Side-chain replacements in a minibinder against GrpE

The target is Protein GrpE: MDKKNEQQEVREENDTSINQESETQVELEEEVVNEECETSSEKTDEKEVDDENVTDINSKLAEKKLQDELDELNDKYQRLQAEYANYRRRTQQEKETIGVFANEKIITELIPVIDSMERALDACEDKEDTMYKGISLVHKQLIDTLVKFGVEEIEAESKEFDPNLHLAVMQESVDGVEANQIVMVLQKGYKLGTKVVRPSMVKVSC

The starting minibinder is: MRRVLEINLEYMRELADSDDEEDYERAAFIYEAFENFEPEDEGERELLEELFRAFERMWRRWRRRRRQ

Folding the sequences together gives this model.
């Protein structure tokens, strides 16, 4: 039933961490974390020998077997500790990434709302109107709030066109201006950290 | 609009072989900007068709990845 090799071929699914070989610190206490799990086990080959000191021989074989098992357990323990430490670090990083991803979705859905507020403000003829001033303040508060979460407007004015940041949707021939220069920003772009959430839509020179 | 279509086609082709989600999202922004564009001459039509074809190939690859 029990294959001899199963003990020595422990391919724990947790061996995915690239463990370098790390020897067991065999002490009364195990506390080290192993990186790679190599199960070493010993088959008992306790065998009775006639008319010799059978009790002594069996005792020494049993003692060696137990010591080998202790060494194997220490190795496994060290590997498990290393795997757990790596798992905990990776999981924490993933949790932080998930948080940024969740904020990204909300921010992405808010950008069209910001666009609509800006269009409404631009449509207002009387910029001294109390309603205009009130909405402008709310707009500023919204932008300031997004900045706290890492949102930045992609600067496109007076910049050379960069396809990683801008999306060219119109062209204009401008005397004295080389091709691929941004002539006008048609729609603001936004980024969150290094990720472009929405590229700036621009008119480029041709 | 020929220059604009050329710019976007060149960039779409740079993105076409990427498996990065951000590159796919960028390709999608480009496609969406032009999906309702009406070409005025055959040159624009050809560029637009190449743009759509490049995005379609990328989108099909992206769909296969998400099914796995």
């Amino acid at each position: 039933m029990d294959k001899k090799n199963e003990q020595q071929e422990v391919r724990e699914e947790n061996d995915t961490s690239i463990n370098q070989e790390s020897e067991t610190q065999v002490e009364l206490e195990e506390e080290v974390v192993n990186e790679e799990c190599e199960t070493s086990s010993e088959k008992t080959d306790e065998k009775e020998v006639d008319d010799e000191n059978v009790t002594d021989i069996n005792s020494k074989l049993a003692e060696k077997k137990l010591q080998d098992e202790l060494d194997e357990l220490n190795d496994k323990y060290q590997r498990l500790q290393a795997e757990y430490a790596n798992y905990r670090r990776r999981t924490q990083q993933e949790k932080e990434t998930i948080g940024v991803f969740a904020n990204e979705k909300i921010i992405t859905e808010l950008i069209p709302v910001i666009d609509s507020m800006e269009r409404a403000l631009d449509a207002c003829e009387d910029k001294e109107d109390t309603m205009y001033k009130g909405i402008s303040l709310v707009h500023k508060q919204l932008i300031d709030t997004l900045v706290k979460f890492g949102v930045e407007e992609i600067e496109a004015e007076s910049k050379e066109f960069d396809p990683n940041l801008h999306l060219a949707v119109m062209q204009e021939s401008v005397d004295g201006v080389e091709a691929n220069q941004i002539v006008m920003v048609l729609q603001k772009g936004y980024k969150l950290g290094t990720k472009v959430v929405r590229p700036s839509m621009v008119k480029v020179s041709c | 609009m020929r220059r604009v279509l050329e710019i976007n086609l060149e960039y779409m082709r740079e993105l076409a072989d990427s498996d990065d989600e951000e590159d796919y999202e960028r390709a999608a922004f480009i496609y969406e900007a032009f999906e309702n564009f009406e070409p005025e001459d055959e040159g624009e039509r050809e560029l637009l068709e190449e743009l759509f074809r490049a995005f379609e190939r990328m989108w099909r690859r992206w769909r296969r990845r998400r099914r796995q």

Nothing here is measured in a lab: the structures are predicted, and each effect is judged by how the model scores the interface.

What happens when the binder receives M1Y + I7Y + N8L, at its N terminus and in helix 1?

Result: Computed binding goes down sharply, and the starting design remains the current lead. Originally I7 rests against target F161, and N8 hydrogen-bonds to the backbone of target A168, which a leucine side chain cannot do. The mutant has no reliable pose, so the blame cannot be apportioned.

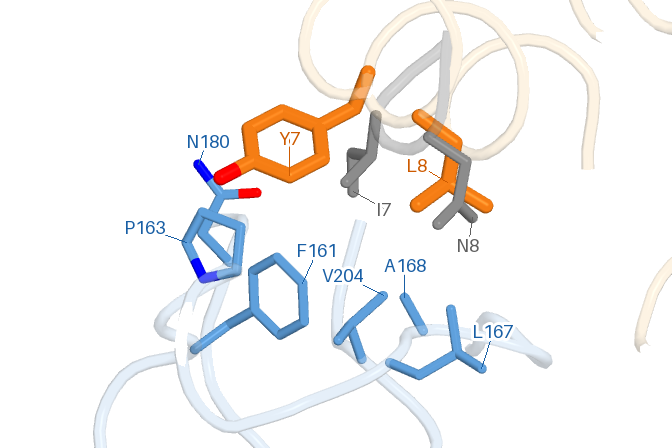
I7Y and N8L near target F161 and A168, with old side chains gray, new ones orange and target residues blue. Only one of the repeated predictions is pictured each time, with dashes for its possible hydrogen bonds; the discussion ignores those that don't recur across predictions.

How does the binder fare with V4W in helix 1 and E56R in helix 3?

Result: V4W + E56R is far inferior by the score, and the model cannot place it with confidence. V4 nestles against target V169, M170 and Q171, with a backbone hydrogen bond to Q171, while E56 has no stable partner. Tryptophan may be too bulky for valine's site.

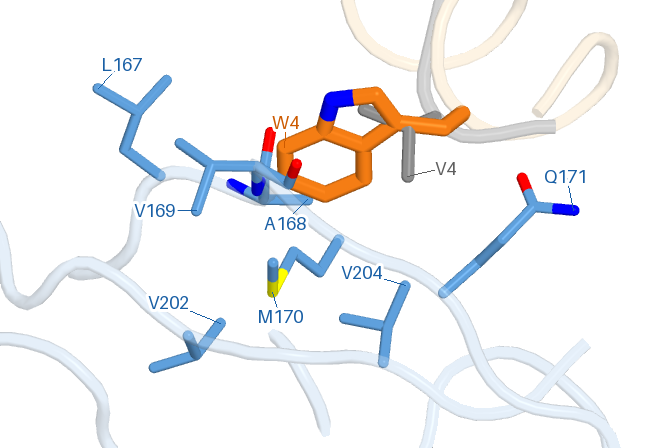
V4W beside target V169, M170 and Q171.

What does R63M do in helix 3?

Result: It is expected to reduce affinity. The pose shifts, but neither arginine nor methionine touches the target consistently, so the contacts leave the loss unexplained.

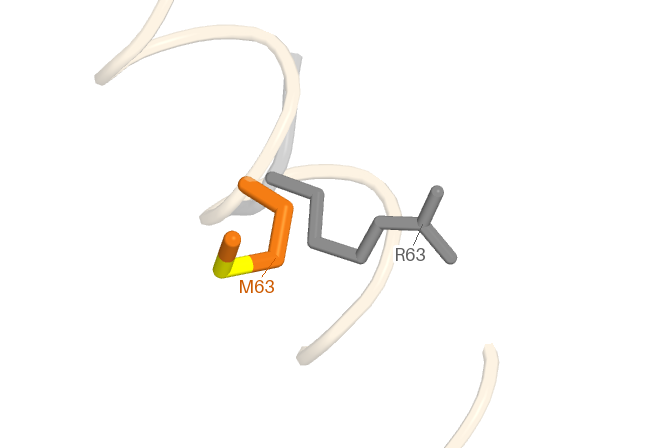
R63M, with no target residue near enough to draw.

And E22L + A33P + F34L, all in helix 2?

Result: The combination is predicted to be severely damaging, leaving no trustworthy pose. In the current lead, E22 lies against target K195, A33 meets target L167, and F34 grazes target A168 and V169. Proline could disrupt the helix, although this mutant does not isolate it.

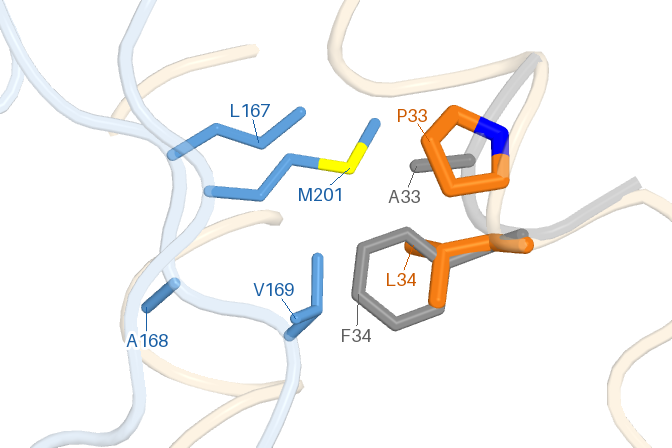
A33P and F34L near target L167, A168 and V169.

Back in helix 1, what follows from R3H + I7M?

Result: Computed binding goes up, and this mutant becomes the current lead. H3 keeps arginine's backbone hydrogen bond to target Q171 and its contact with C206, and adds a hydrogen bond to target N180. The longer, flexible M7 still meets target F161 and also reaches N180. As the pose adjusts, binder M1 settles against target M170, and binder V4 against target A168. Either replacement, or both, could be responsible.

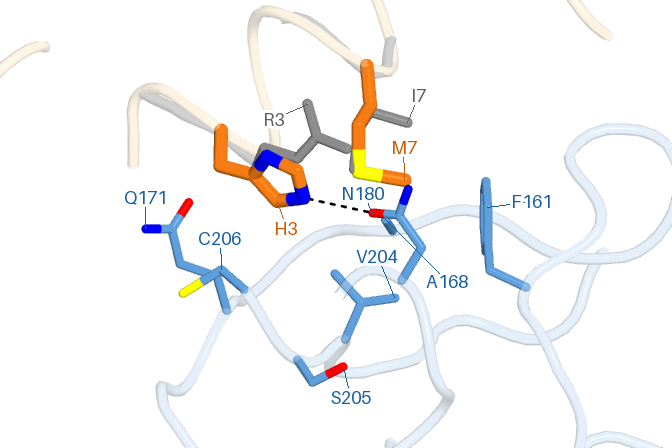
R3H and I7M with target F161, Q171, N180 and C206.

What about V4Y + F52V + E56K, across helices 1 and 3?

Result: This mutant is much inferior by the score, and its placement is uncertain. Beforehand, V4 fits along target A168 through Q171, E56 touches target L80, and F52 has no lasting target contact. A second aromatic at position 4 again suggests crowding, though both come with other replacements.

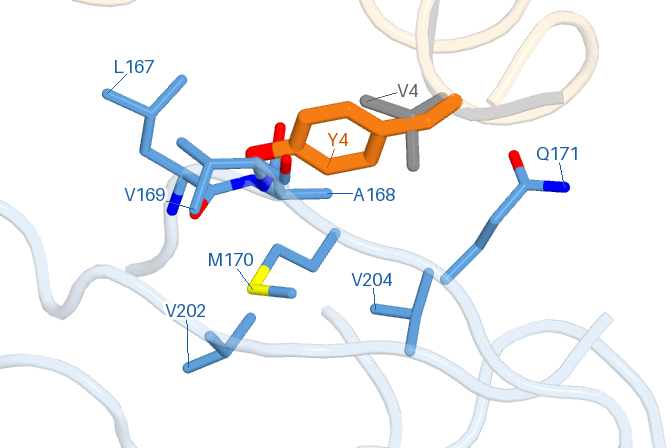
V4Y beside target A168, V169, M170 and Q171.

Where does R2Q + V4I + E32I, in helices 1 and 2, take the design?

Result: It is expected to reduce affinity greatly. I4 touches the same residues as valine, but in the shifted pose both it and H3 lose their backbone hydrogen bonds to target Q171, and H3 loses its bond to target N180. Uncharged I32 gives up a salt bridge with target R88, while Q2 gives up only a glancing contact. The lost polar interactions plausibly add up.

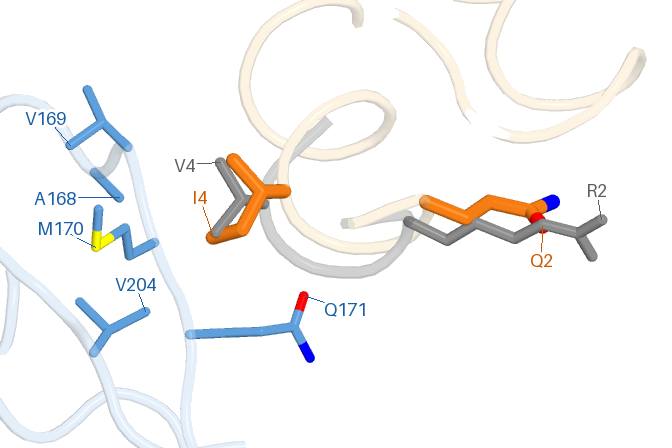
V4I and R2Q near target V169, M170 and Q171.

What do two arginines, H3R + F29R, bring to helices 1 and 2?

Result: Computed binding goes down. R3 still bonds to target Q171 and N180 but leaves C206, and binder M1 slips off target M170. F29 lies across target V197, R198 and P199, whereas R29 keeps only the P199 packing and hydrogen-bonds to the backbone of target V196 and V197. The new bonds may not repay the lost packing.

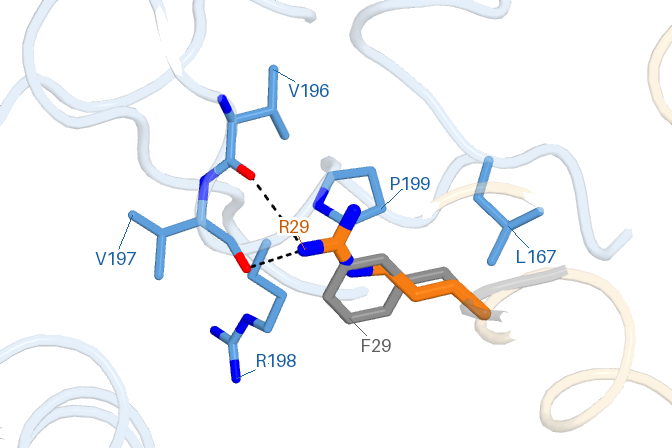
F29R beside target V196, V197, R198 and P199.

How about H3Q + Y11T + E35L, in helix 1 and a loop?

Result: These replacements are predicted to be very damaging. Q3 retains the backbone bond to target Q171 but loses N180 and C206. Y11 rests on target P163 and hydrogen-bonds to its backbone and to target N164, while the short T11 hardly reaches P163. Position 35 has no regular partner either way, so the helix 1 losses are the likelier cause.

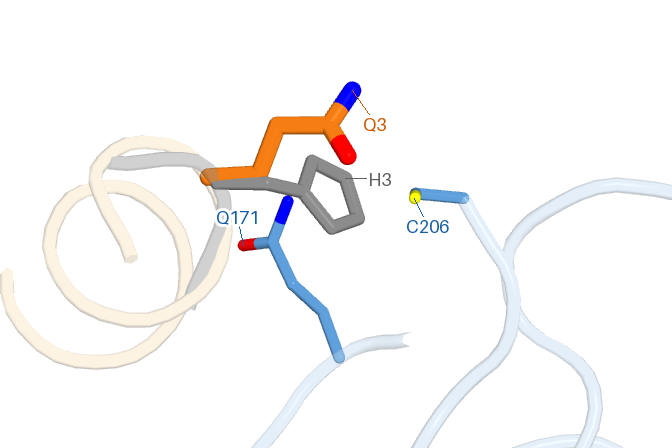
H3Q with target Q171 and C206.

What is the effect of E6R + Y11F + W59R, in helices 1 and 3?

Result: The mutant is superior by the score and becomes the current lead. Lacking the hydroxyl, F11 loses tyrosine's hydrogen bonds but sits against target P163 and N164, suggesting that the ring matters more. Position 6 has no steady contact before or after, and R59 abandons tryptophan's packing against target L80, E83, Y84 and Y87. The pose moves, bringing binder R26 onto target P199 and binder F29 off target V197. These contacts do not readily explain the gain.

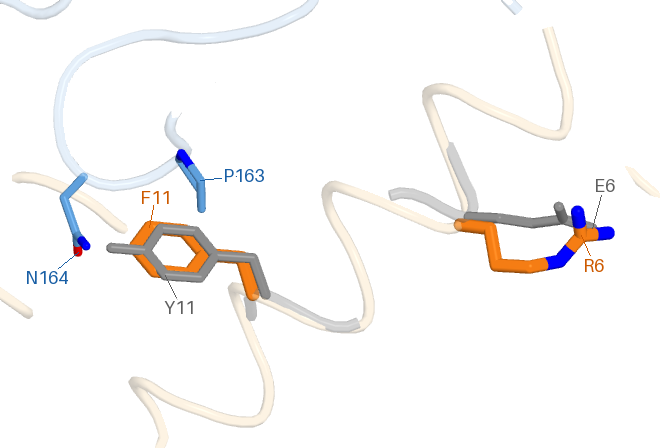
Y11F and E6R, shown with target P163 and N164.

How does helix 2 take E22Q + I30W?

Result: Computed binding goes down steeply. Position 22 still touches target K195, and position 30 still touches target L167, while binder R26 trades target P199 for a hydrogen bond to N164. Losing a negative charge near lysine or adding bulk near leucine might matter, but the contacts show no clear cause.

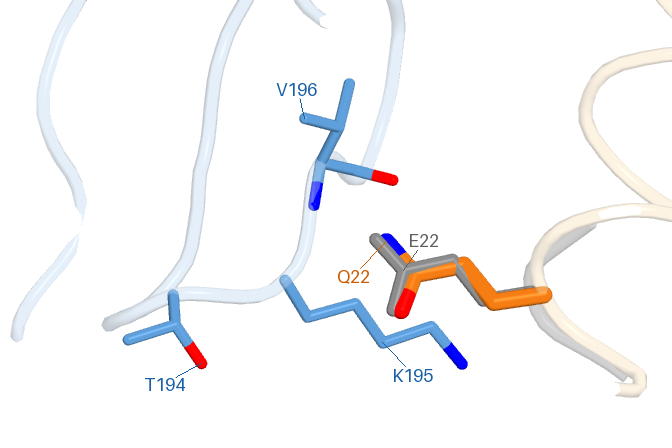
E22Q near target T194, K195 and V196.

What comes of N36D, in a binder loop?

Result: It is predicted to be tolerated, scoring about the same, and is not carried forward. Neither residue holds a contact with the target, which may be why the added charge matters little.

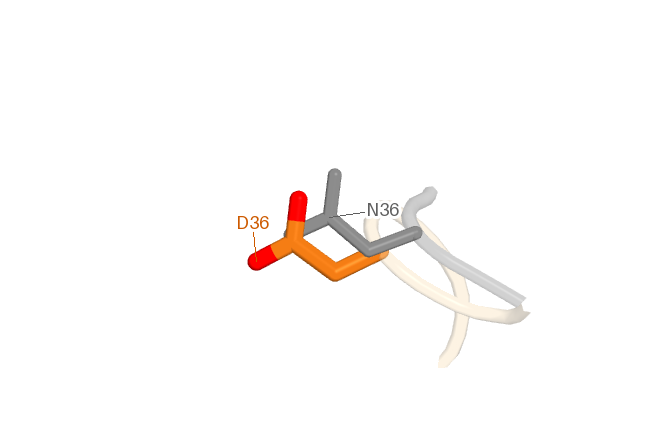
N36D, with no target residue near enough to draw.

And F29W alone, in helix 2?

Result: It is expected to enhance affinity and joins the current lead. By this stage F29 covers target R198 and P199, and the larger indole extends over V196 and V197 as well. Binder R26 loses its contacts with target P163 and P199, but the broader packing appears to outweigh that. Here the credit belongs to a single replacement.

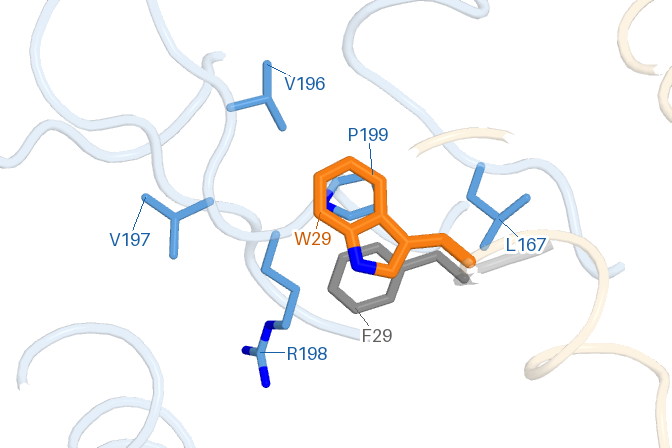
F29W beside target V196, V197, R198 and P199.

What happens with F11L + E25Y, in helices 1 and 2?

Result: The pair is far inferior by the score. L11 still meets target P163. E25 forms a salt bridge with target K195, despite the like charge of target E104 nearby, whereas Y25 only brushes that lysine. Binder M7 also loses target N180, and binder R26 swaps its bond to the backbone of target N164 for another to the same residue.

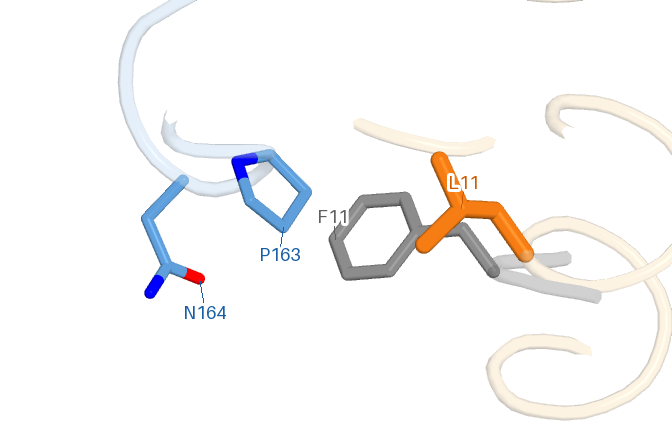
F11L near target P163 and N164.

What, then, does F11L do by itself?

Result: Computed binding goes down, though less than for the pair. Contact with target P163 survives, and the changes at binder M7 and R26 recur, so leucine seems to support the surrounding interface less well than a ring. The comparison implicates E25Y in the pair's extra loss, probably through the missing salt bridge.

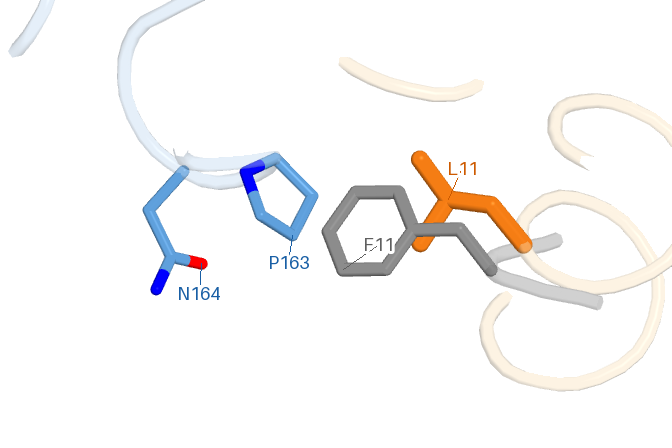
F11L alone, with target P163 and N164.

How does the small polar side chain of H3S fare in helix 1?

Result: It is predicted to be highly damaging. S3 scarcely touches target Q171, losing histidine's bonds to Q171 and N180 and its packing against C206. Binder M1, M7 and R26 also lose contacts, although binder F11 gains target F161. Serine is probably too short to hold this end of the helix in place.

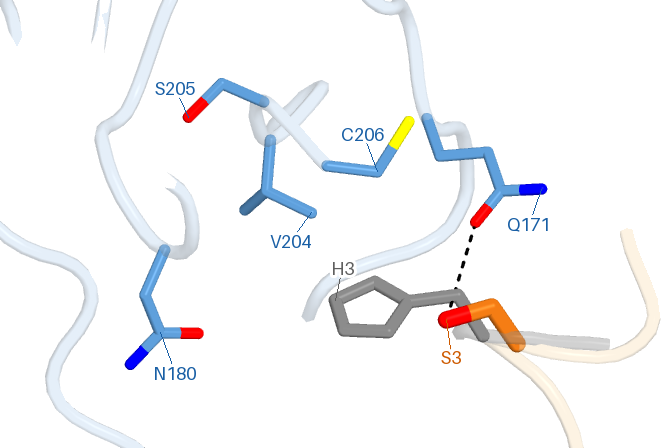
H3S with target Q171, N180 and C206.

The best design overall, far superior to the start by the score and with a confidently predicted interface, carries R3H + E6R + I7M + Y11F + F29W + W59R: MRHVLRMNLEFMRELADSDDEEDYERAAWIYEAFENFEPEDEGERELLEELFRAFERMRRRWRRRRRQ

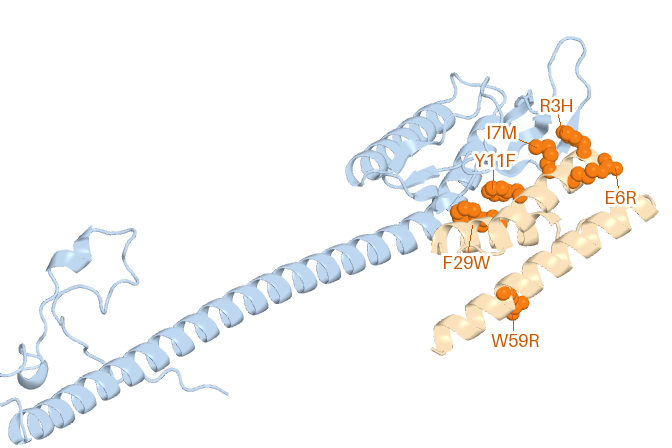
The final complex, with the target pale blue, the binder pale orange and side chains that differ from the start as orange spheres.

So what does GrpE want from a binder? In helix 1, the predictions favor histidine at position 3 to reach target Q171, N180 and C206, and a compact valine at 4 along target A168 through Q171. The preferred design also has a flexible methionine at 7 against target F161 and N180, asparagine at 8 bonding to the backbone of target A168, and an aromatic ring at 11 on target P163.

In helix 2, they favor a broad tryptophan at 29 across target V196 through P199 and an acidic side chain at 25 for target K195. Binder E22 beside that lysine, R26 at target N164, and I30 and A33 on target L167 complete the surface, though none is tested alone.

The predictions argue against serine at 3 and leucine at 11. Less certainly, since these replacements come in groups, they also disfavor enlarging position 4 or 30, removing the negative charges near target K195, and putting proline in helix 2.